Designing a minibinder against elongation factor P

Target, elongation factor P: MISAGDLRKGNTFELDGQVYTVVDFLHVKPGKGAAFVRTKLRNVLNGGLKETTFNPTEKFQEAVIERKEMQYLYTDGELYYFMDQQTFEQIPLNFEQVEGAIKFLKENMFAIIKFYKGEAFSVEAPNFVELQITHTDPGAKGNTATNVMKPATVETGAVVHVPLFINEGDSIRIDTRTGEYMERV

Starting binder: GPSYAERLREELEEEIVELLWNGVLANSDVDLEDMTLRELRQFIREVKEINEEDEEAEEEEQSQ

Predicted complex (target, then binder):
């Protein structure tokens, strides 16, 4: 059992005879009135999106899912191919199945594929990845403060905000759970 | 019924929730219980600035 007040991205649970995974959440304690949890849910079998608000004390049965580490091989632009390291079976996933993780995945990286009843529905990137900057503006804006950030695009296509001293060609460590720059490597 | 100050607070809080939900600061916990009206307004400004910075970054990515 999991309460609505404990829901985070990727939590997967039963609701009204169906199974959903949390895409987004927001837990609010207002100045007056009851606390609430606003959610965006994806049905794991049909991909349908649903927004709903819960009382934080509401409880759900967590769904039984299988998690397998697989190696990302390549994309043909439509499908993303992953390989089981034990069996060497390759499976193609569509964009909805890899959404949220693919922007941090480089070929040959390992990721966790989540399955429900034998069908993949989600991919998790490693918590930390090291990626090379492919585009960012020069940092010379007459400001030397280290807390000033600029957008940068990494080799996998993600946009990450980085300190002004980061240049094209630098490699950076990213926390994929937050999308935040950690350090230059 | 609620006082003017209570209605104003509710309006500011609703704006904050929508800004967080529709921006890059979703997936968080927010506690508004002890914030003053001035603090709520300042929070709105800060969230708007963060969301605007992210929109600019996304537009640059799409234009490449």
């Amino acid at each position: 059992m999991i309460s609505a007040g404990d829901l985070r991205k990727g939590n997967t649970f039963e609701l009204d005879g169906q199974v959903y995974t949390v895409v987004d959440f927001l837990h609010v304690k207002p100045g007056k009135g009851a606390a609430f949890v606003r959610t965006k849910l994806r049905n794991v079998l049909n991909g349908g999106l649903k927004e709903t608000t819960f009382n934080p004390t509401e409880k759900f049965q967590e769904a039984v899912i299988e998690r397998k580490e697989m190696q990302y091989l390549y994309t043909d632009g439509e499908l993303y191919y992953f390989m089981d390291q034990q069996t060497f079976e390759q499976i193609p996933l569509n964009f909805e199945q890899v959404e949220g993780a693919i922007k941090f995945l480089k070929e040959n990286m390992f990721a966790i594929i989540k399955f429900y009843k034998g069908e993949a529905f989600s991919v998790e990137a490693p918590n930390f990845v090291e990626l090379q900057i492919t585009h960012t503006d020069p940092g010379a804006k007459g400001n030397t403060a280290t807390n000033v950030m600029k957008p940068a695009t990494v080799e996998t296509g993600a946009v990450v905000h980085v300190p002004l001293f980061i240049n094209e060609g630098d490699s950076i460590r990213i926390d994929t759970r937050t999308g935040e720059y950690m350090e230059r490597v | 019924g609620p006082s003017y100050a209570e209605r104003l607070r509710e309006e500011l809080e609703e704006e904050i929730v929508e800004l967080l939900w529709n921006g890059v600061l979703a997936n968080s916990d927010v506690d508004l219980e002890d914030m003053t009206l001035r603090e709520l307004r300042q929070f709105i400004r800060e969230v708007k600035e963060i969301n605007e910075e992210d929109e600019e970054a996304e537009e640059e990515e799409q234009s490449q």

All structures and binding effects described here were computed, not measured.

1. After W21E and V30E, the binder was predicted to bind far more loosely, and the starting design remained the template. Binder W21 had lain across target D24, F25, L26, R38, T39, K40 and E51, while V30 touched target V28. The mutant could not be placed reliably, perhaps because charged groups suited these packing sites poorly.

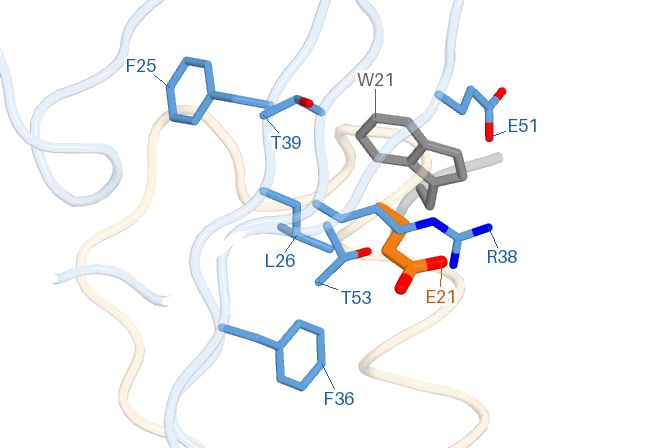
W21E near target L26, R38 and E51, with the old side chain gray, the new one orange and target residues blue. Only one of the repeated predictions is pictured each time, with dashes for its possible hydrogen bonds; some don't hold up in repeat predictions, and the text doesn't count them.

2. For L32F with D54H, the predicted verdict was favorable, and this mutant became the template. Binder residue 32 kept its backbone hydrogen bond to target K29, and its new ring rested against V28 and P30. Binder H54 made no lasting contact, so added nonpolar packing was the likelier, though untested, explanation.

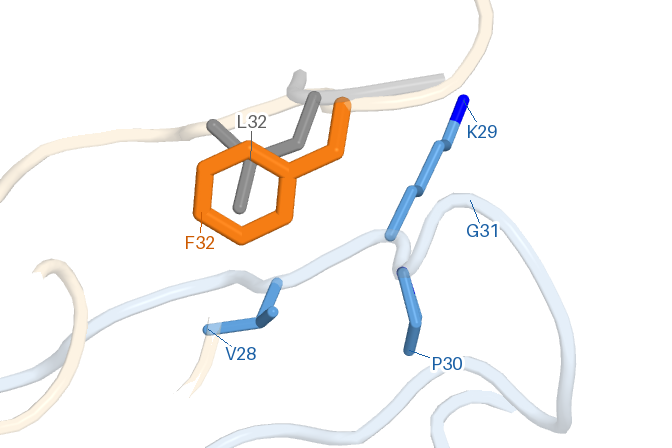
L32F beside target V28, K29 and P30.

3. According to the prediction, E13M, L20G and F32Q made the binder much worse at holding the target, and we kept the template. Binder E13 had hydrogen-bonded to the backbone of target G31, L20 had covered target L26, and F32 had met V28 and P30. No dependable pose emerged, plausibly because two hydrophobic anchors went at once.

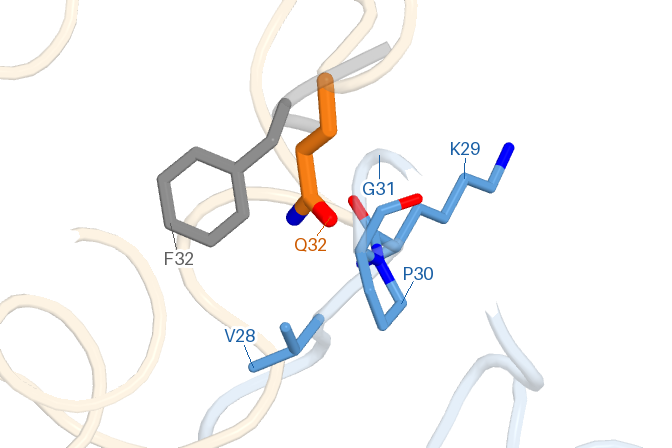
F32Q near target V28 and P30.

4. Together, A26R, S28T and E61A favored binding in the model, and all were carried forward. Binder R26 formed a salt bridge with target D24, T28 preserved the backbone pairing with target H27, and A61 only grazed the surface. The binder's second helix also gained contacts with target P151, V159 and H161. Either the new charge pair or that closer fit could have helped.

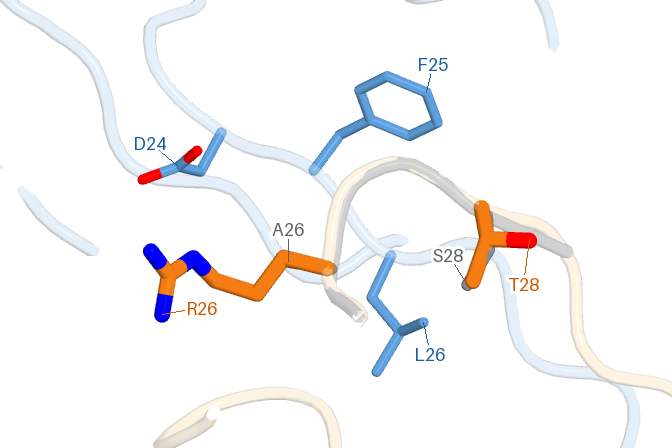
S28T and A26R beside target D24, F25 and L26.

5. The mutant carrying T28D, D29N, D31E and E58K seemed, by prediction, to bind less strongly than the template and was dropped. Binder D28 gained packing on target F25, and E31 a salt bridge to target K29. However, neutral N29 lost the bridge to target R8, K58 left V159, and binder N27 lost its hydrogen bond to target D24. The losses apparently outweighed the gains.

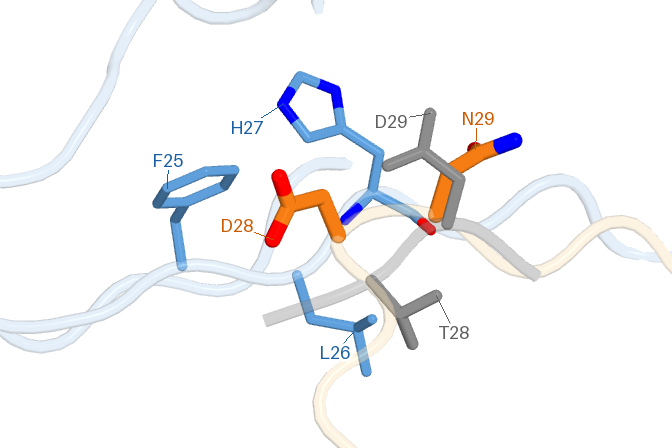
T28D and D29N beside target F25, L26 and H27.

6. Following D29E and E49R, the modelled complex was about equally stable, so the template stood. The longer binder E29 stayed against target H27 but switched its salt bridge from R8 to K29, perhaps an even exchange. Binder R49 gave up a hydrogen bond to target T144 and merely brushed M149.

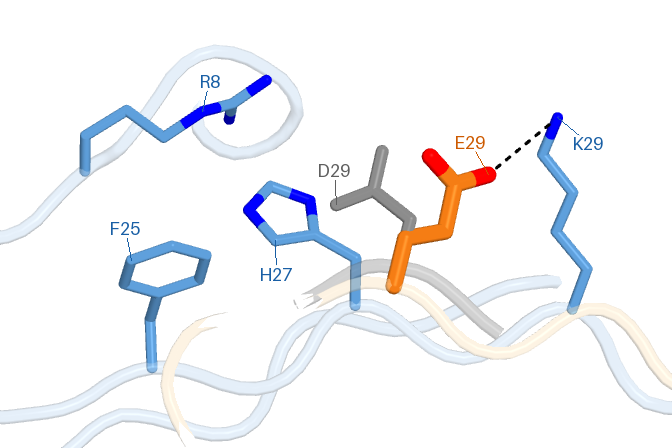
D29E among target R8, H27 and K29.

7. With D29E, V47L and E49R, the binder was expected to bind much as before, and again the template stayed. The repeated replacements behaved as in the previous mutant. Binder position 47 had no regular target partner as valine or leucine, so the extra bulk probably had nothing to grip.

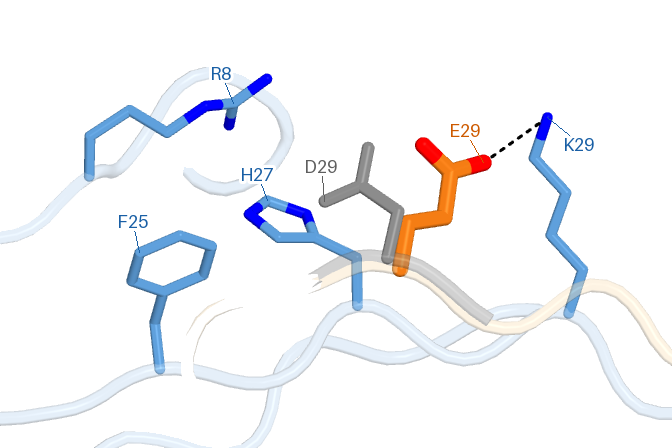
D29E with target R8, F25, H27 and K29.

8. The computed verdict on V24P, D29E, E49R and E60R was favorable, giving us a new template. Binder E60 had hydrogen-bonded to target H135 but sat near negatively charged D137. Arginine kept the bond, packed against H135 and removed the like-charge pairing. Binder P24 skimmed target H161, H54 gained a hydrogen bond to it, and R49 bonded to the backbone of target M149. Since D29E and E49R had been neutral as a pair, the gain probably required E60R, V24P or both.

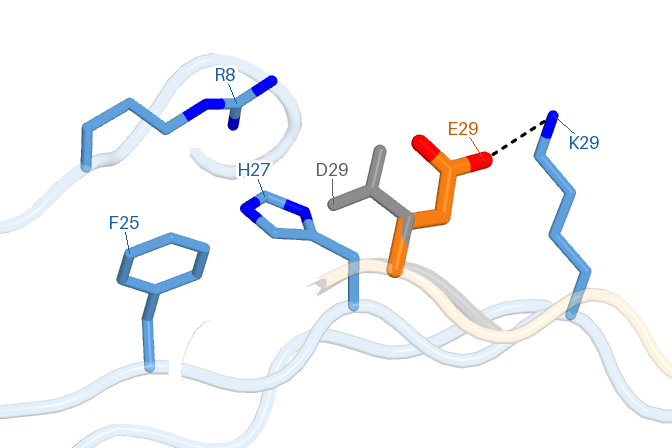
D29E alongside target R8, H27 and K29.

9. The prediction had L20F, W21R and I50M making the binder far worse at holding the target, so none was kept. Binder F20 and M50 retained their contacts with target L26 and H161. Binder R21 formed a salt bridge with target E51, but lost most of tryptophan's footprint and lay beside positively charged R38. A charge pair seemed a poor substitute for the broad ring.

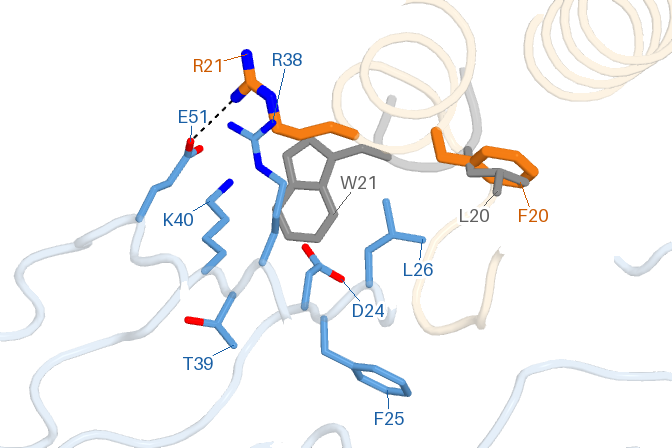
W21R and L20F facing target L26, R38 and E51.

10. The pair E13N and N27L strongly disfavored binding in the model and was set aside. Binder N13 moved its hydrogen bond from the backbone of target G31 to that of P30. Binder N27 had hydrogen-bonded to target D24 and the backbone of F25, whereas leucine, whose side chain cannot make such bonds, hardly reached the surface. Losing this network was the likelier cause.

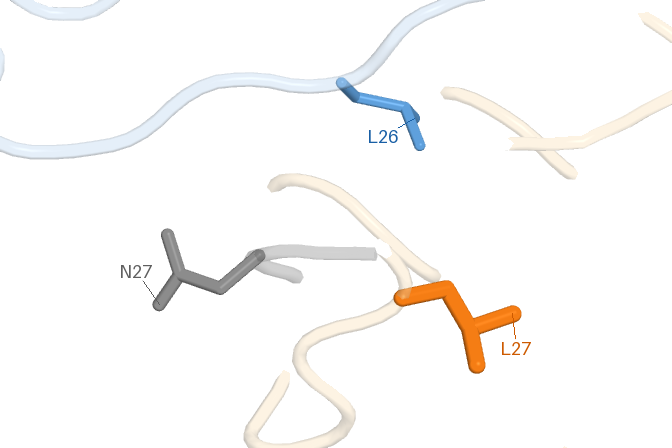
N27L near target L26.

11. It appeared from the prediction that the E6Q, N27Y, I50E and E58G mutant bound less strongly than the template, which we retained. Binder Q6 gained packing on target K32, but bulky Y27 reproduced none of asparagine's hydrogen bonds. Binder E50 and G58 also lost touch with target H161 and V159, so both sides of the interface may have contributed.

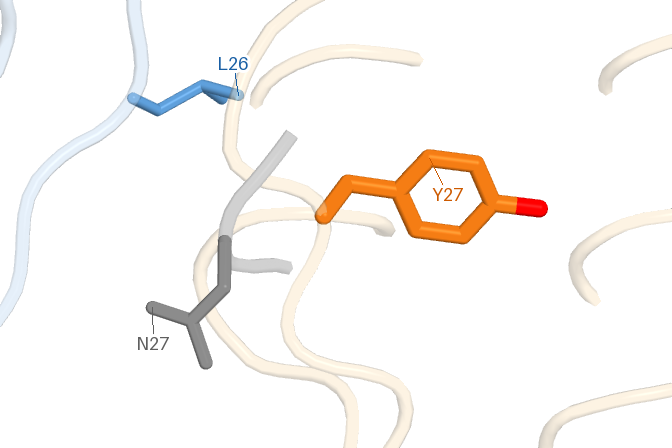
N27Y near target L26.

12. Following E13G, D31I and E58L, the complex was computed to be less stable, and the template held. Binder I31 and L58 still lay against target K29 and V159, while G13 lost the hydrogen bond to target G31. Glycine may also have loosened the first helix, but the contacts did not single out a cause.

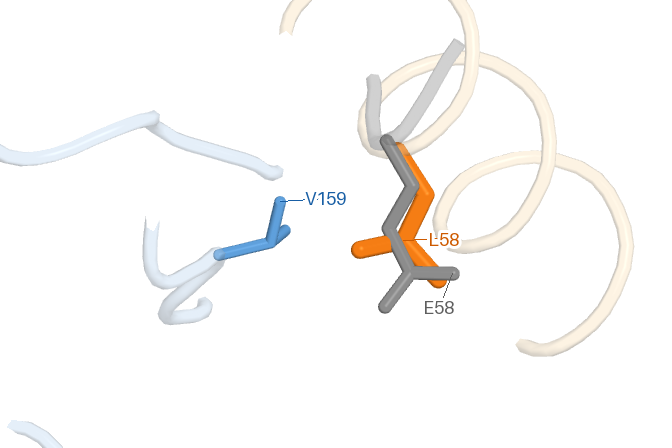
E58L beside target V159.

13. After E13A and V17I, predicted binding was about the same, leaving the template unchanged. Binder I17 covered target V28 as valine had. Helix-friendly A13 gave up the bond to target G31 at no evident net cost, suggesting that this bond was dispensable.

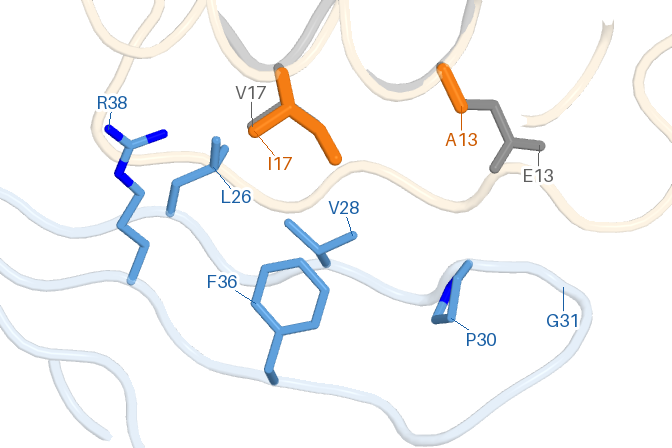
V17I and E13A near target V28, P30 and G31.

14. For V17I, V30A, E53P and A57R, the predicted verdict was unfavorable, and we discarded them. Binder I17 still met target V28, but the smaller A30 lost that contact while keeping its backbone bonds. Binder P53 and R57 abandoned target P151, and the second helix lost contacts with V159 and H161. Proline may have distorted the helix, and arginine may have been too large for alanine's place.

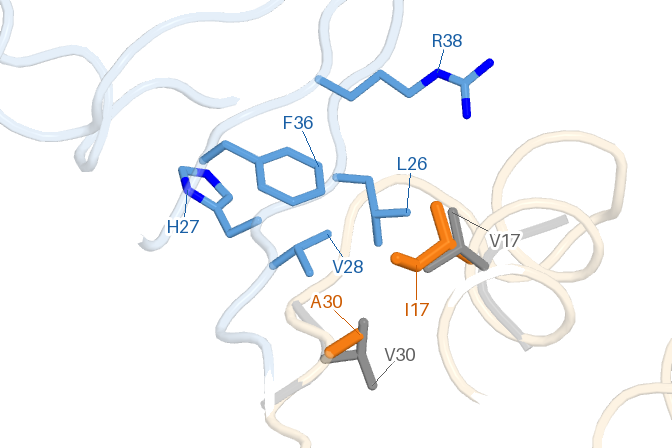
V30A and V17I around target H27 and V28.

15. By prediction, F32M, E39Q, F43M and E59A left the binder no better or worse at holding the target, so the template remained. Binder M32 lost target V28 but kept P30 and the backbone bond to K29, suggesting that a ring was not essential. The other three positions had no sustained target contact before or after.

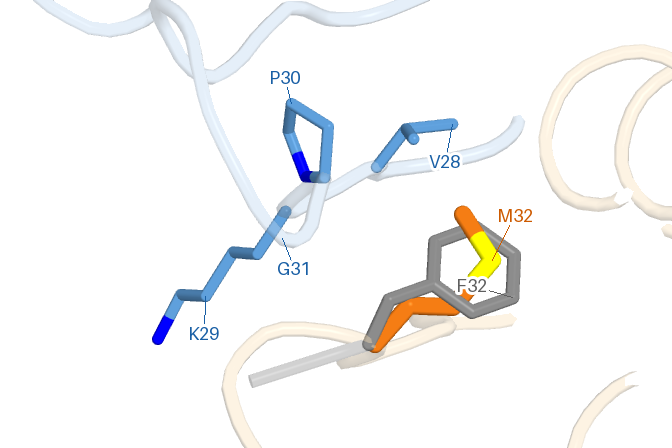
F32M beside target V28, K29 and P30.

16. The replacements E15T, K48R and R60A disfavored binding in the model and were not adopted. Binder positions 15 and 48 made no regular target contact, whereas A60 lost both the hydrogen bond and the packing with target H135. That pointed to position 60, although indirect effects of the others remained possible.

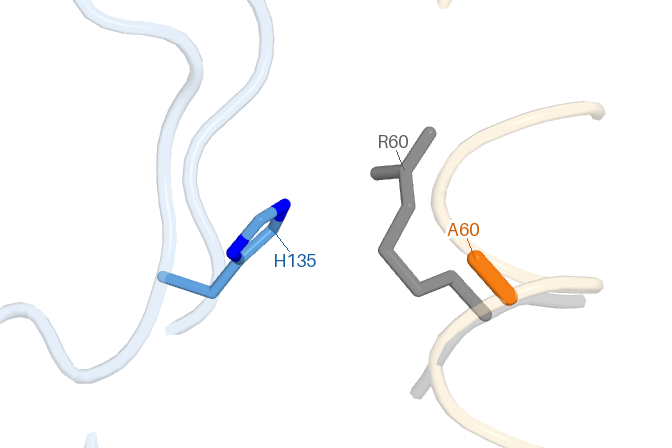
R60A near target H135.

17. The E10I, V17T, Q62R and S63G mutant was expected to bind about as strongly as the template, which stayed in place. Polar binder T17 only grazed target V28 and its neighbors, so valine's packing there seemed to matter little. The remaining replacements had no lasting target partners.

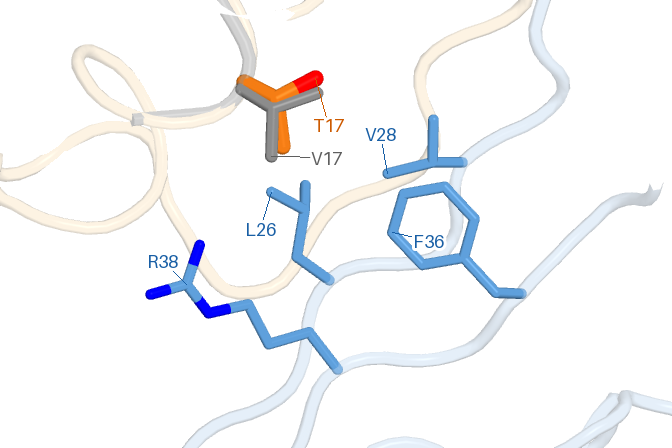
V17T near target L26, V28, F36 and R38.

The best design was mutant 8, predicted to bind far better than the start and with a confidently modelled interface. It carried V24P, A26R, S28T, D29E, L32F, E49R, D54H, E60R and E61A.

Final binder: GPSYAERLREELEEEIVELLWNGPLRNTEVDFEDMTLRELRQFIREVKRINEEHEEAEERAQSQ

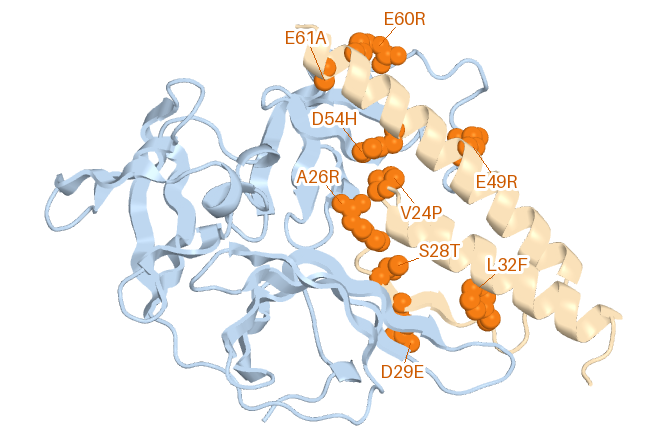
The final complex, with the target pale blue, the binder pale orange and side chains differing from the start as orange spheres.

So what did this target want? Most replacements came in groups, leaving individual roles as inferences. The predictions favored a binder whose residues 27 to 32 paired backbone to backbone with target F25, H27 and K29. Around that strand, they favored binder W21 spread over the surface near target L26 and R38, N27 hydrogen-bonding to target D24 and F25, and R26 countering the charge of D24. Nonpolar side chains suited binder positions 20, 30 and 32, and either acidic residue suited 29.

On the binder's second helix, the predictions favored I50 and H54 against target H161, E53 and a small A57 against P151, E58 beside V159, and arginine at 60 reaching H135. Binder position 13 tolerated alanine, and 17 accepted isoleucine or threonine. The changes to avoid, judging by the predictions, were a charge in place of W21, a bulky substitute for N27, truncation of R60, and glycine or proline at helical positions facing the target.